The binder covers a patch of helices, strands and an adjoining loop on an EthD domain-containing protein from Leotiomycetes. It is a nanobody, numbered sequentially along its chain, with recognition loops called CDR1, CDR2 and CDR3. All structures and binding effects here are a prediction model's estimates, not measurements.

Target sequence: MTFILTLLYPKGSKDFDLDYYLNTHMPMVTRAWQNPSDGLRKWQVVKLDPSTGYVTKCILTWDNQESVGKAFGGEDGKKILDDIPNFSETQPERHAGEVVGES

Starting nanobody: EVQLVESGGGLVQPGGSLRLSCAASGFIFALYDMSWVRQAPGKGLEWIGRIYVSGNTAYNPSLKSLVTISRDNSKNTLYLQMNSLRAEDTATYYCARVPPPDPNAPPGDLNALDYWGQGTTVTVSS

Backbone model:
Amino acid sequence: MTFILTLLYPKGSKDFDLDYYLNTHMPMVTRAWQNPSDGLRKWQVVKLDPSTGYVTKCILTWDNQESVGKAFGGEDGKKILDDIPNFSETQPERHAGEVVGES
Amino acid sequence: EVQLVESGGGLVQPGGSLRLSCAASGFIFALYDMSWVRQAPGKGLEWIGRIYVSGNTAYNPSLKSLVTISRDNSKNTLYLQMNSLRAEDTATYYCARVPPPDPNAPPGDLNALDYWGQGTTVTVSS
């Protein structure tokens, strides 16, 4: 069942480094997990209106829940999580769930 | 179902060390902050600390020198290392899950914990 992980980065006192995120961090994610065996299908990065309290949203679309657990539980998961301070002062809120409907 | 199962409790001499484990299942462990909490006999709940998804930790200032929280996401396991134990550390120790919508909430809010283990008992006695 398609599984969605959504990351919401709260606004911090320092600007979110969107260029680093798109040009360094997300390519690491692609190399690590965006393949049939690791199960990341795509990612989308959304620039948000900061008045919402958040500056960036990332939507990760996965083959299934097991793929997410394996990805973040492995060595690449640690590497990717350790990279967050290089682009965000704040840790993201993480919302995960199974797709239960679509058009 | 979400399940948290603590282990590693028992009798220990004053000055001793003990490592507790919490086995997690039924959720994606790597995506959740986790906390340790204890309850001495006849006392209220005392927050020990939180470990974030990042691996960073926040501790109750009164316990910081005595405890270390760690996690192994590949084994879905949370750990509590305790050193230099005293009789006052006699308690039931619980692991608990922090719900995901606000990982930046104050780390010591016990009302923010959504699932709790059954606890493991540590007795510090000479």
């Amino acid at each position: 069942m398609t599984f969605i992980l959504t990351l919401l980065y709260p606004k911090g006192s320092k600007d979110f480094d969107l260029d680093y995120y798109l040009n360094t961090h997300m390519p690491m994610v692609t190399r690590a997990w965006q393949n049939p065996s690791d199960g990341l299908r795509k990612w989308q990065v959304v620039k948000l209106d900061p008045s919402t309290g958040y500056v960036t949203k990332c939507i990760l679309t996965w083959d299934n829940q097991e793929s997410v657990g394996k990805a973040f539980g492995g060595e690449d998961g640690k590497k990717i999580l350790d990279d967050i301070p290089n682009f965000s002062e704040t840790q993201p809120e993480r919302h995960a769930g199974e797709v239960v409907g679509e058009s | 179902e979400v399940q948290l199962v603590e282990s590693g409790g028992g009798l220990v001499q004053p000055g001793g060390s003990l490592r507790l484990s919490c086995a997690a299942s039924g959720f994606i462990f790597a995506l959740y902050d986790m906390s340790w909490v204890r309850q001495a006999p006849g006392k209220g709940l005392e927050w020990i600390g939180r470990i974030y998804v990042s691996g960073n930790t926040a501790y109750n200032p009164s316990l910081k020198s005595l405890v270390t929280i760690s996690r192994d996401n590949s084994k879905n396991t949370l750990y509590l290392q305790m050193n230099s134990l005293r009789a006052e550390d006699t308690a039931t120790y619980y692991c608990a899950r922090v719900p995901p919508p606000d990982p930046n909430a104050p780390p010591g809010d016990l009302n923010a914990l959504d699932y709790w283990g059954q606890g493991t008992t540590v007795t510090v006695s000479s």

Each step mutates the working design, the best nanobody so far, and is compared with it.

## Step 1: Position 28

Problem: Is any binding penalty predicted from I to T at position 28?

Solution: Yes, a penalty, so I28 stays. In CDR1, isoleucine rests against target F3, Q65 and V68, whereas the smaller, polar threonine only grazes the first two, probably covering this partly oily patch less well. Binder S74 also loses a backbone hydrogen bond to target G73.

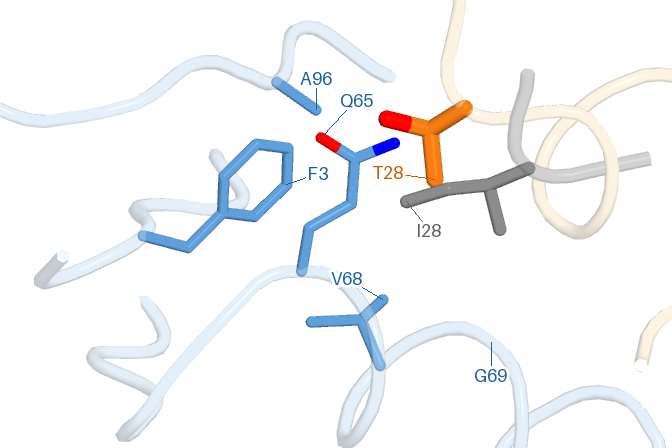
Position 28 changes from I (gray) to T (orange), with target F3, Q65 and V68 in blue. In every panel, a dashed line is a polar contact in that particular model; the text counts only contacts that most of the models share.

## Step 2: Positions 30 and 102

Problem: Do A to H at position 30 and D to R at position 102 weaken or strengthen the modelled grip?

Solution: They weaken it greatly and are dropped. Binder A30 sat against target F72 and binder D102 skimmed target E93; now the model cannot place the nanobody reliably. Histidine may crowd the aromatic ring, but the charge reversal could also be responsible.

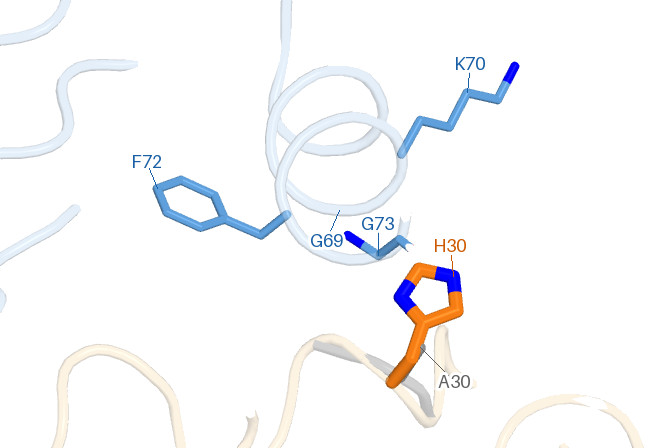
A to H at position 30, with the old binder overlaid on the new pose, near target G69, F72 and G73.

## Step 3: Position 104

Problem: What happens to predicted binding with N to F at position 104?

Solution: It likely stays put, and N104 remains. This CDR3 asparagine only brushes target P10 and Q91, and phenylalanine finds no lasting partner, so apparently little is lost or gained.

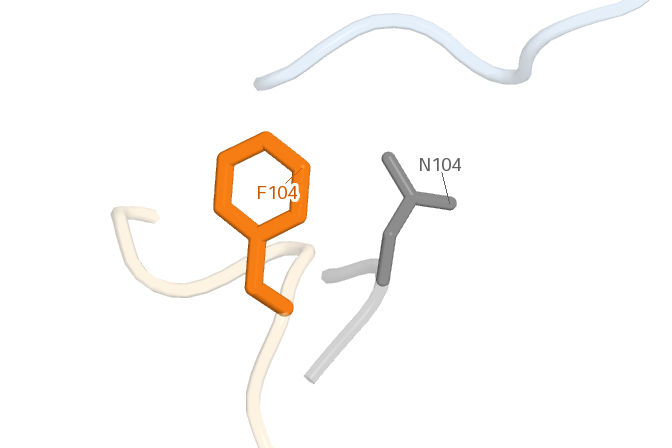
N to F at position 104, with the old binder overlaid on the new pose.

## Step 4: Positions 53 and 54

Problem: What affinity change is expected from V to M at position 53 and S to R at position 54?

Solution: A decrease, so neither is kept. In CDR2, V53 lay against target L81 and R94, while S54 grazed target D82 and Q91. The variant's placement is uncertain, perhaps because the longer side chains lack room.

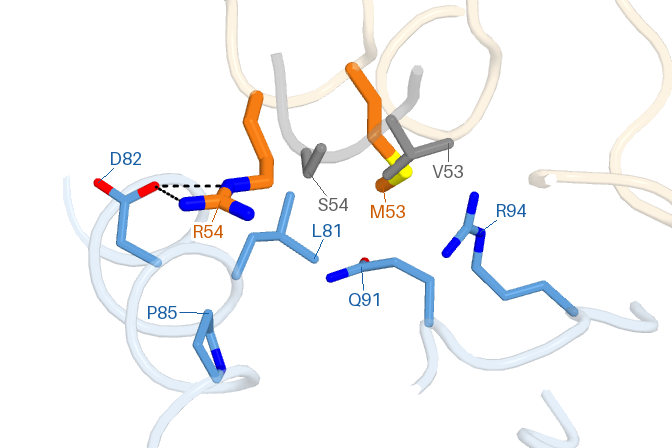
V to M at position 53 and S to R at position 54, near target L81, D82 and R94.

## Step 5: Position 101

Problem: Any computed binding penalty from P to R at position 101?

Solution: None; it's a bonus, and R101 joins the working design. Proline leaned on target H95, whereas arginine merely skims target E93. Elsewhere, binder N73 meets target G73 as binder S74 loses its hydrogen bond there, and binder N104 reaches target T90. The benefit may be indirect, with CDR3 settling differently once freed from proline's ring.

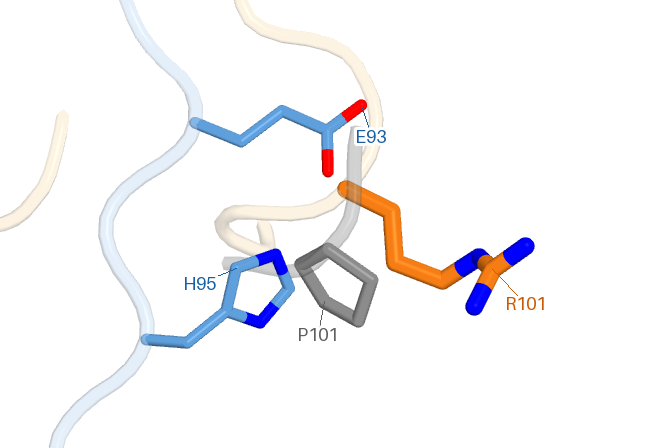
P to R at position 101, beside target E93 and H95.

## Step 6: Positions 31 and 103

Problem: Is the predicted grip weaker or stronger with L to F at position 31 and P to R at position 103?

Solution: Much weaker, so both are discarded. Phenylalanine keeps leucine's contacts with target L5, V68 and F72 and adds target R94, but binder V53 loses target L81 and R94. Arginine gives up proline's hold on target Q91 and E93, and binder N104 leaves target T90. Either mutation could be dislodging its neighbours.

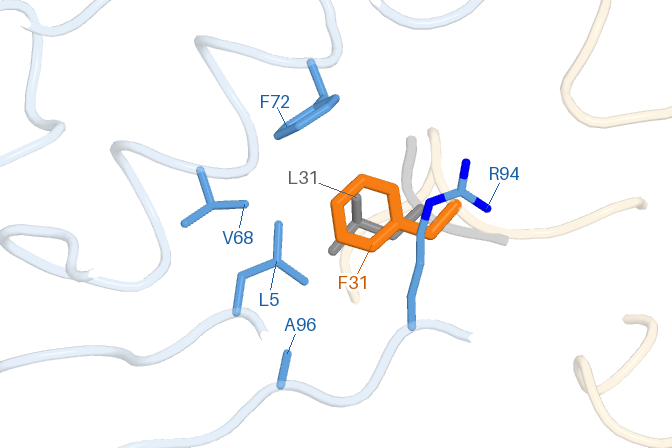
L to F at position 31, among target L5, V68, F72 and R94.

## Step 7: Positions 100 and 103

Problem: How does modelled binding respond to P to I at position 100 and P to V at position 103?

Solution: It likely goes up, and both are carried forward. Where P100 grazed target E93 and R94, isoleucine nestles against target R94 and H95. Valine retains target Q91, though not E93. Binder N56 gains a hydrogen bond to target D82, while binder L31 slips off target L5. A closer CDR3 fit is plausible, but neither mutation earns sole credit.

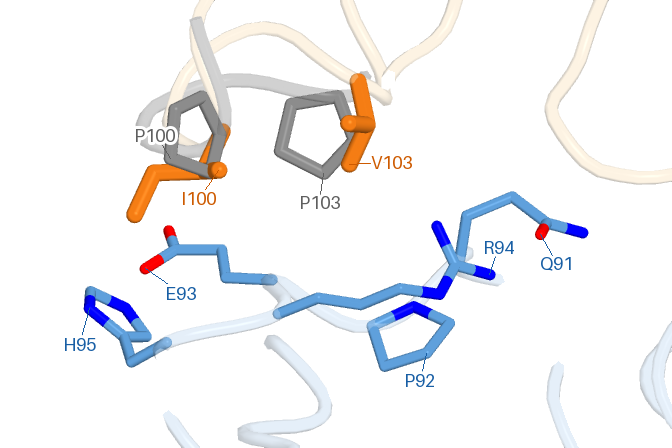
P to I at position 100 and P to V at position 103, along target Q91 through H95.

## Step 8: Position 101

Problem: What is the expected affinity change for R to P at position 101?

Solution: A decrease, so R101 stays. Both residues only brush target E93, and binder I100 even gains contact with it. The contacts do not explain the loss, though proline may again be constraining the loop.

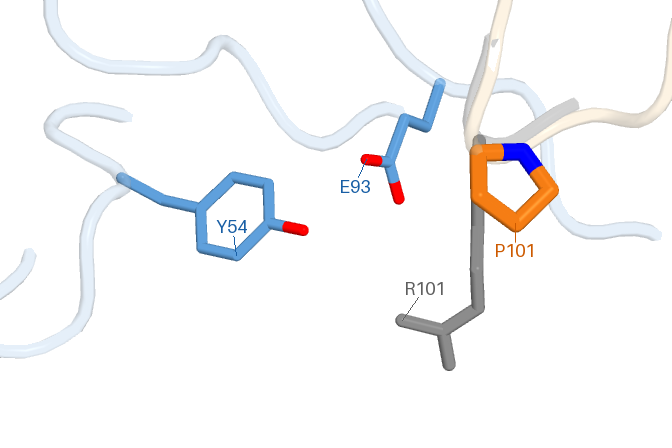
R to P at position 101, near target Y54 and E93.

## Step 9: Positions 31 and 53

Problem: Any predicted binding penalty from L to W at position 31 and V to Y at position 53?

Solution: Yes, a large one, and both are rejected. Leucine fitted against target V68 and F72, and valine against target L81 and R94. With two bulky rings the model finds no dependable arrangement, suggesting limited space at one or both sites.

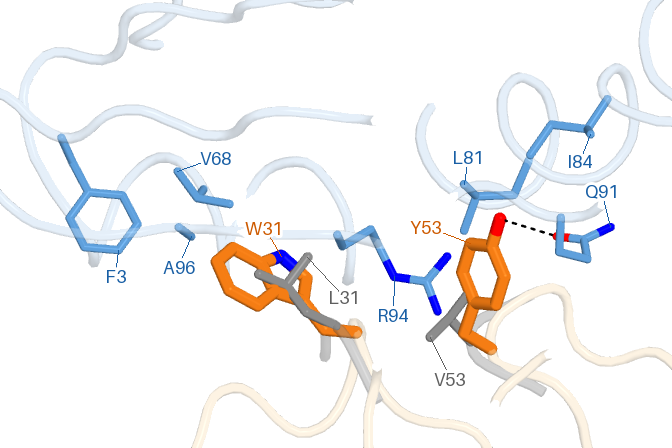
L to W at position 31 and V to Y at position 53, near target V68, L81 and R94.

## Step 10: Position 104

Problem: Does N to G at position 104 weaken or strengthen the computed grip?

Solution: It weakens it sharply, so N104 is retained. Unlike in step 3, asparagine now lies against target T90 and Q91 and hydrogen-bonds to the latter's backbone. Glycine has no side chain to do this, which probably explains much of the loss. Binder V103 also releases target Q91, and binder N56 loses its bond to target D82.

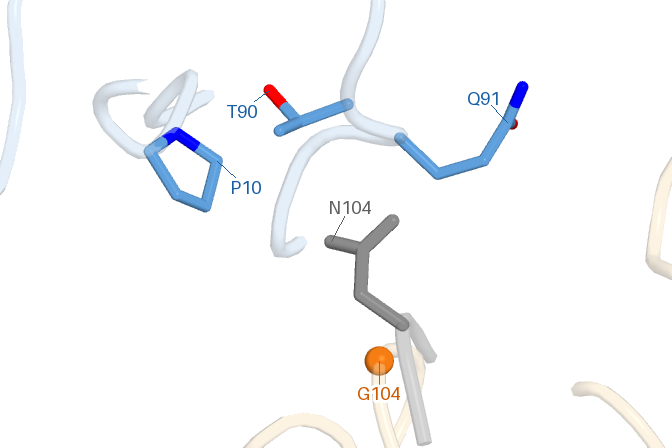
N to G at position 104, beside target P10, T90 and Q91.

## Step 11: Positions 100 and 101

Problem: What happens to predicted binding with I to P at position 100 and R to G at position 101?

Solution: It likely holds steady, and the working design is unchanged. Proline preserves isoleucine's contacts with target R94 and H95, glycine skims target E93 as arginine did, and binder L31 regains target L5. This hints that avoiding proline at 101 matters more than positive charge.

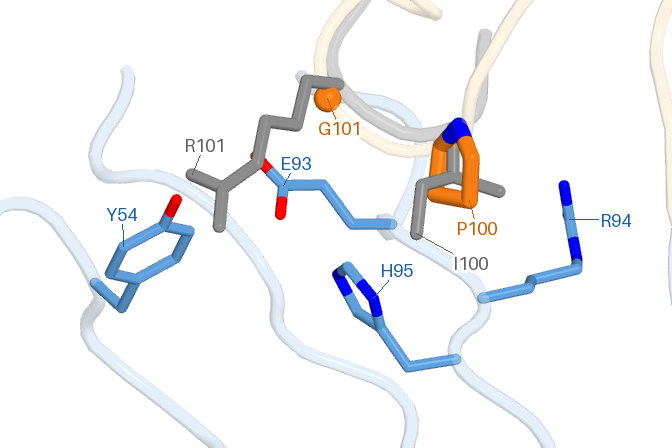
I to P at position 100 and R to G at position 101, near target E93, R94 and H95.

## Step 12: Positions 31 and 54

Problem: What affinity change is expected from L to E at position 31 and S to A at position 54?

Solution: A large decrease, so neither is adopted. Leucine touched target V68 and F72, and serine made a backbone hydrogen bond with target K78; the variant cannot be placed with confidence. Burying a charge against oily residues is a likely cost, although alanine may contribute.

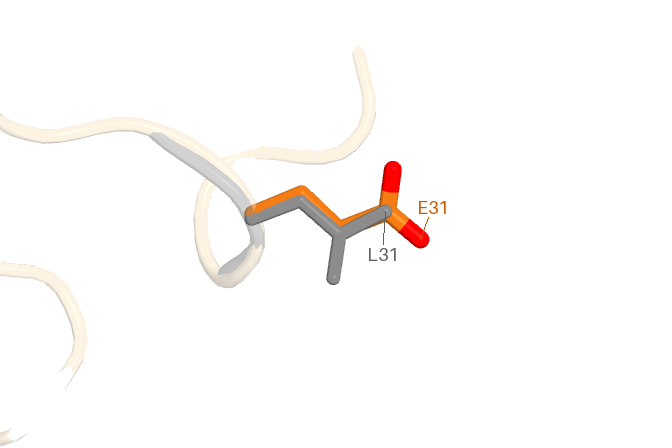
L to E at position 31, with the old binder overlaid on the new pose.

## Step 13: Position 103

Problem: Any modelled binding penalty from V to D at position 103?

Solution: Yes, a heavy one, so V103 stays. Valine rested on target Q91, but aspartate leaves the binding arrangement unresolved. Its charge is costly to remove from water and may be repelled by nearby target E93.

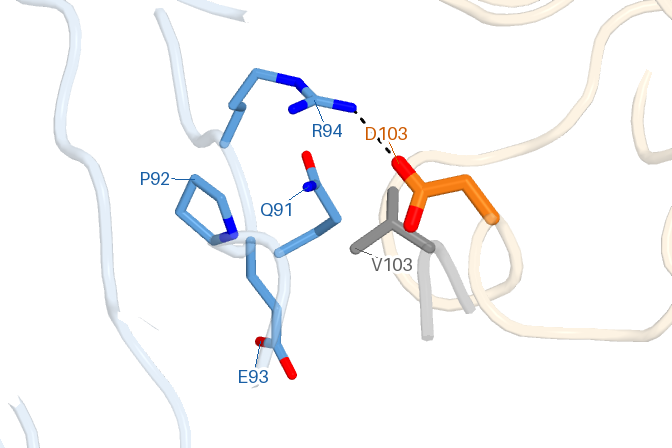
V to D at position 103, beside target Q91 through R94.

## Step 14: Positions 34 and 99

Problem: Do M to Y at position 34 and P to G at position 99 loosen or tighten the predicted grip?

Solution: They tighten it, and both enter the working design. Neither position touches the target consistently, before or after. Binder L31 recovers target L5 and binder R101 settles against target E93, while binder I100 loses target R94. The pair may reshape the loops from within, though their separate roles are unknown.

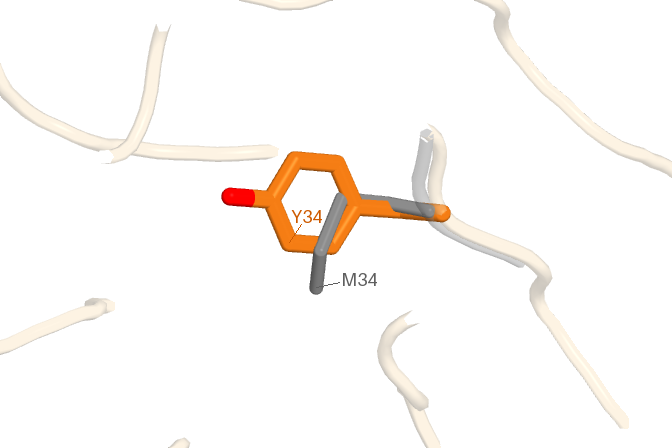
M to Y at position 34, with no target residue close enough to show.

## Step 15: Positions 28 and 101

Problem: How does computed binding change with I to F at position 28 and R to K at position 101?

Solution: It likely stays level, and neither is kept. Phenylalanine holds target F3 and Q65 and adds A96 and G97, while lysine has a lighter touch on target E93. Gains elsewhere, including a hydrogen bond from binder N73 to the backbone of target G69, seem offset by losses, including CDR1 contacts with target V68 and F72.

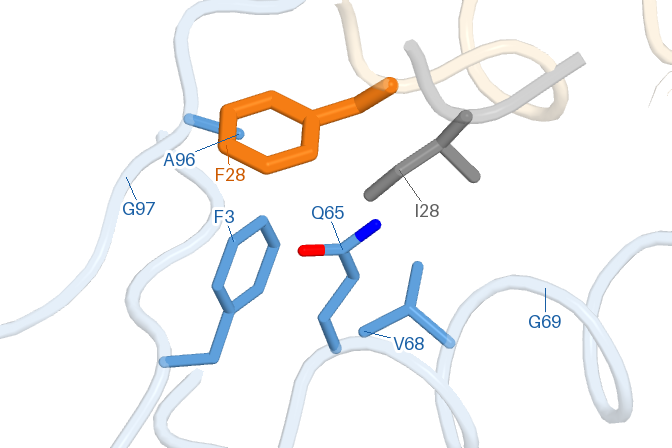
I to F at position 28, near target F3, Q65, A96 and G97.

## Step 16: Positions 28 and 104

Problem: What is the expected affinity change for I to V at position 28 and N to S at position 104?

Solution: A decrease, so both are dropped. Valine still meets target F3 and Q65, but serine only grazes target T90 and Q91, without asparagine's hydrogen bond. Binder A30 also leaves target F72. Serine may be too short, although its effect is not isolated.

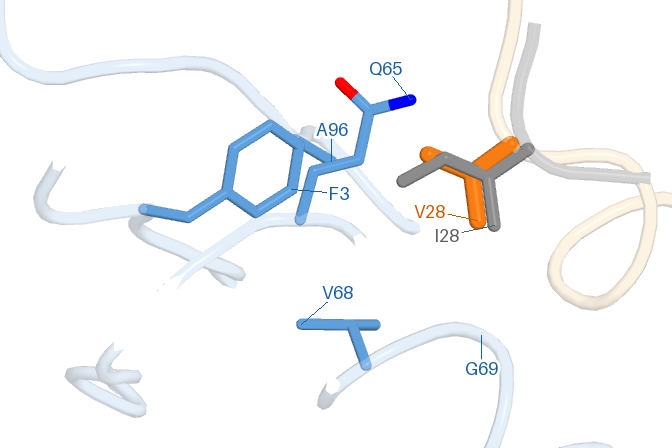
I to V at position 28, near target F3, Q65 and V68.

## What this target wants

The best design is the one from step 14: EVQLVESGGGLVQPGGSLRLSCAASGFIFALYDYSWVRQAPGKGLEWIGRIYVSGNTAYNPSLKSLVTISRDNSKNTLYLQMNSLRAEDTATYYCARVGIRDVNAPPGDLNALDYWGQGTTVTVSS

It carries Y34, G99, I100, R101 and V103, and is predicted to bind far better than the start, with a confidently modelled interface.

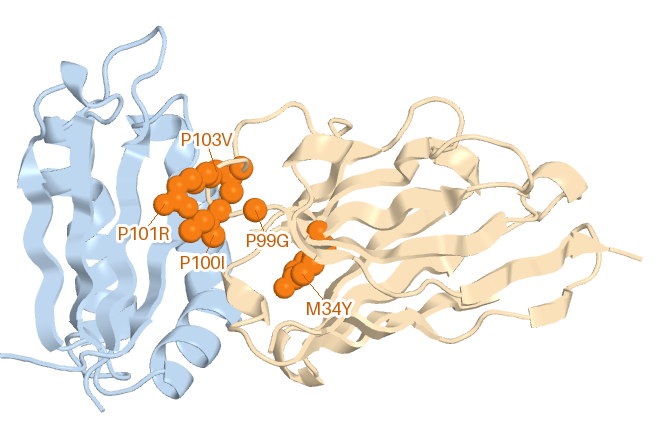
The final complex, with the target pale blue, the binder pale orange and the mutated side chains as orange spheres.

The predictions favor modestly sized nonpolar side chains in CDR1 and CDR2: I28 against target F3 and Q65, A30 and L31 around target F72, and V53 against target L81 and R94. Beside them, polar binder S54 and N56 supply hydrogen bonds to target K78 and, for N56, target D82.

In CDR3, they favor isoleucine or proline at 100 against target H95, a compact nonpolar residue at 103 against target Q91, and asparagine at 104 to reach that residue's backbone. Position 101, near target E93, appears tolerant apart from proline. Binder Y34 and G99 are favored as a pair, apparently acting indirectly.

They disfavor threonine at binder position 28, proline at 101, aspartate at 103 and glycine at 104. Paired mutations also caution against bulk or charge at 31, larger side chains at 30, 53 and 54, and arginine at 102 or 103.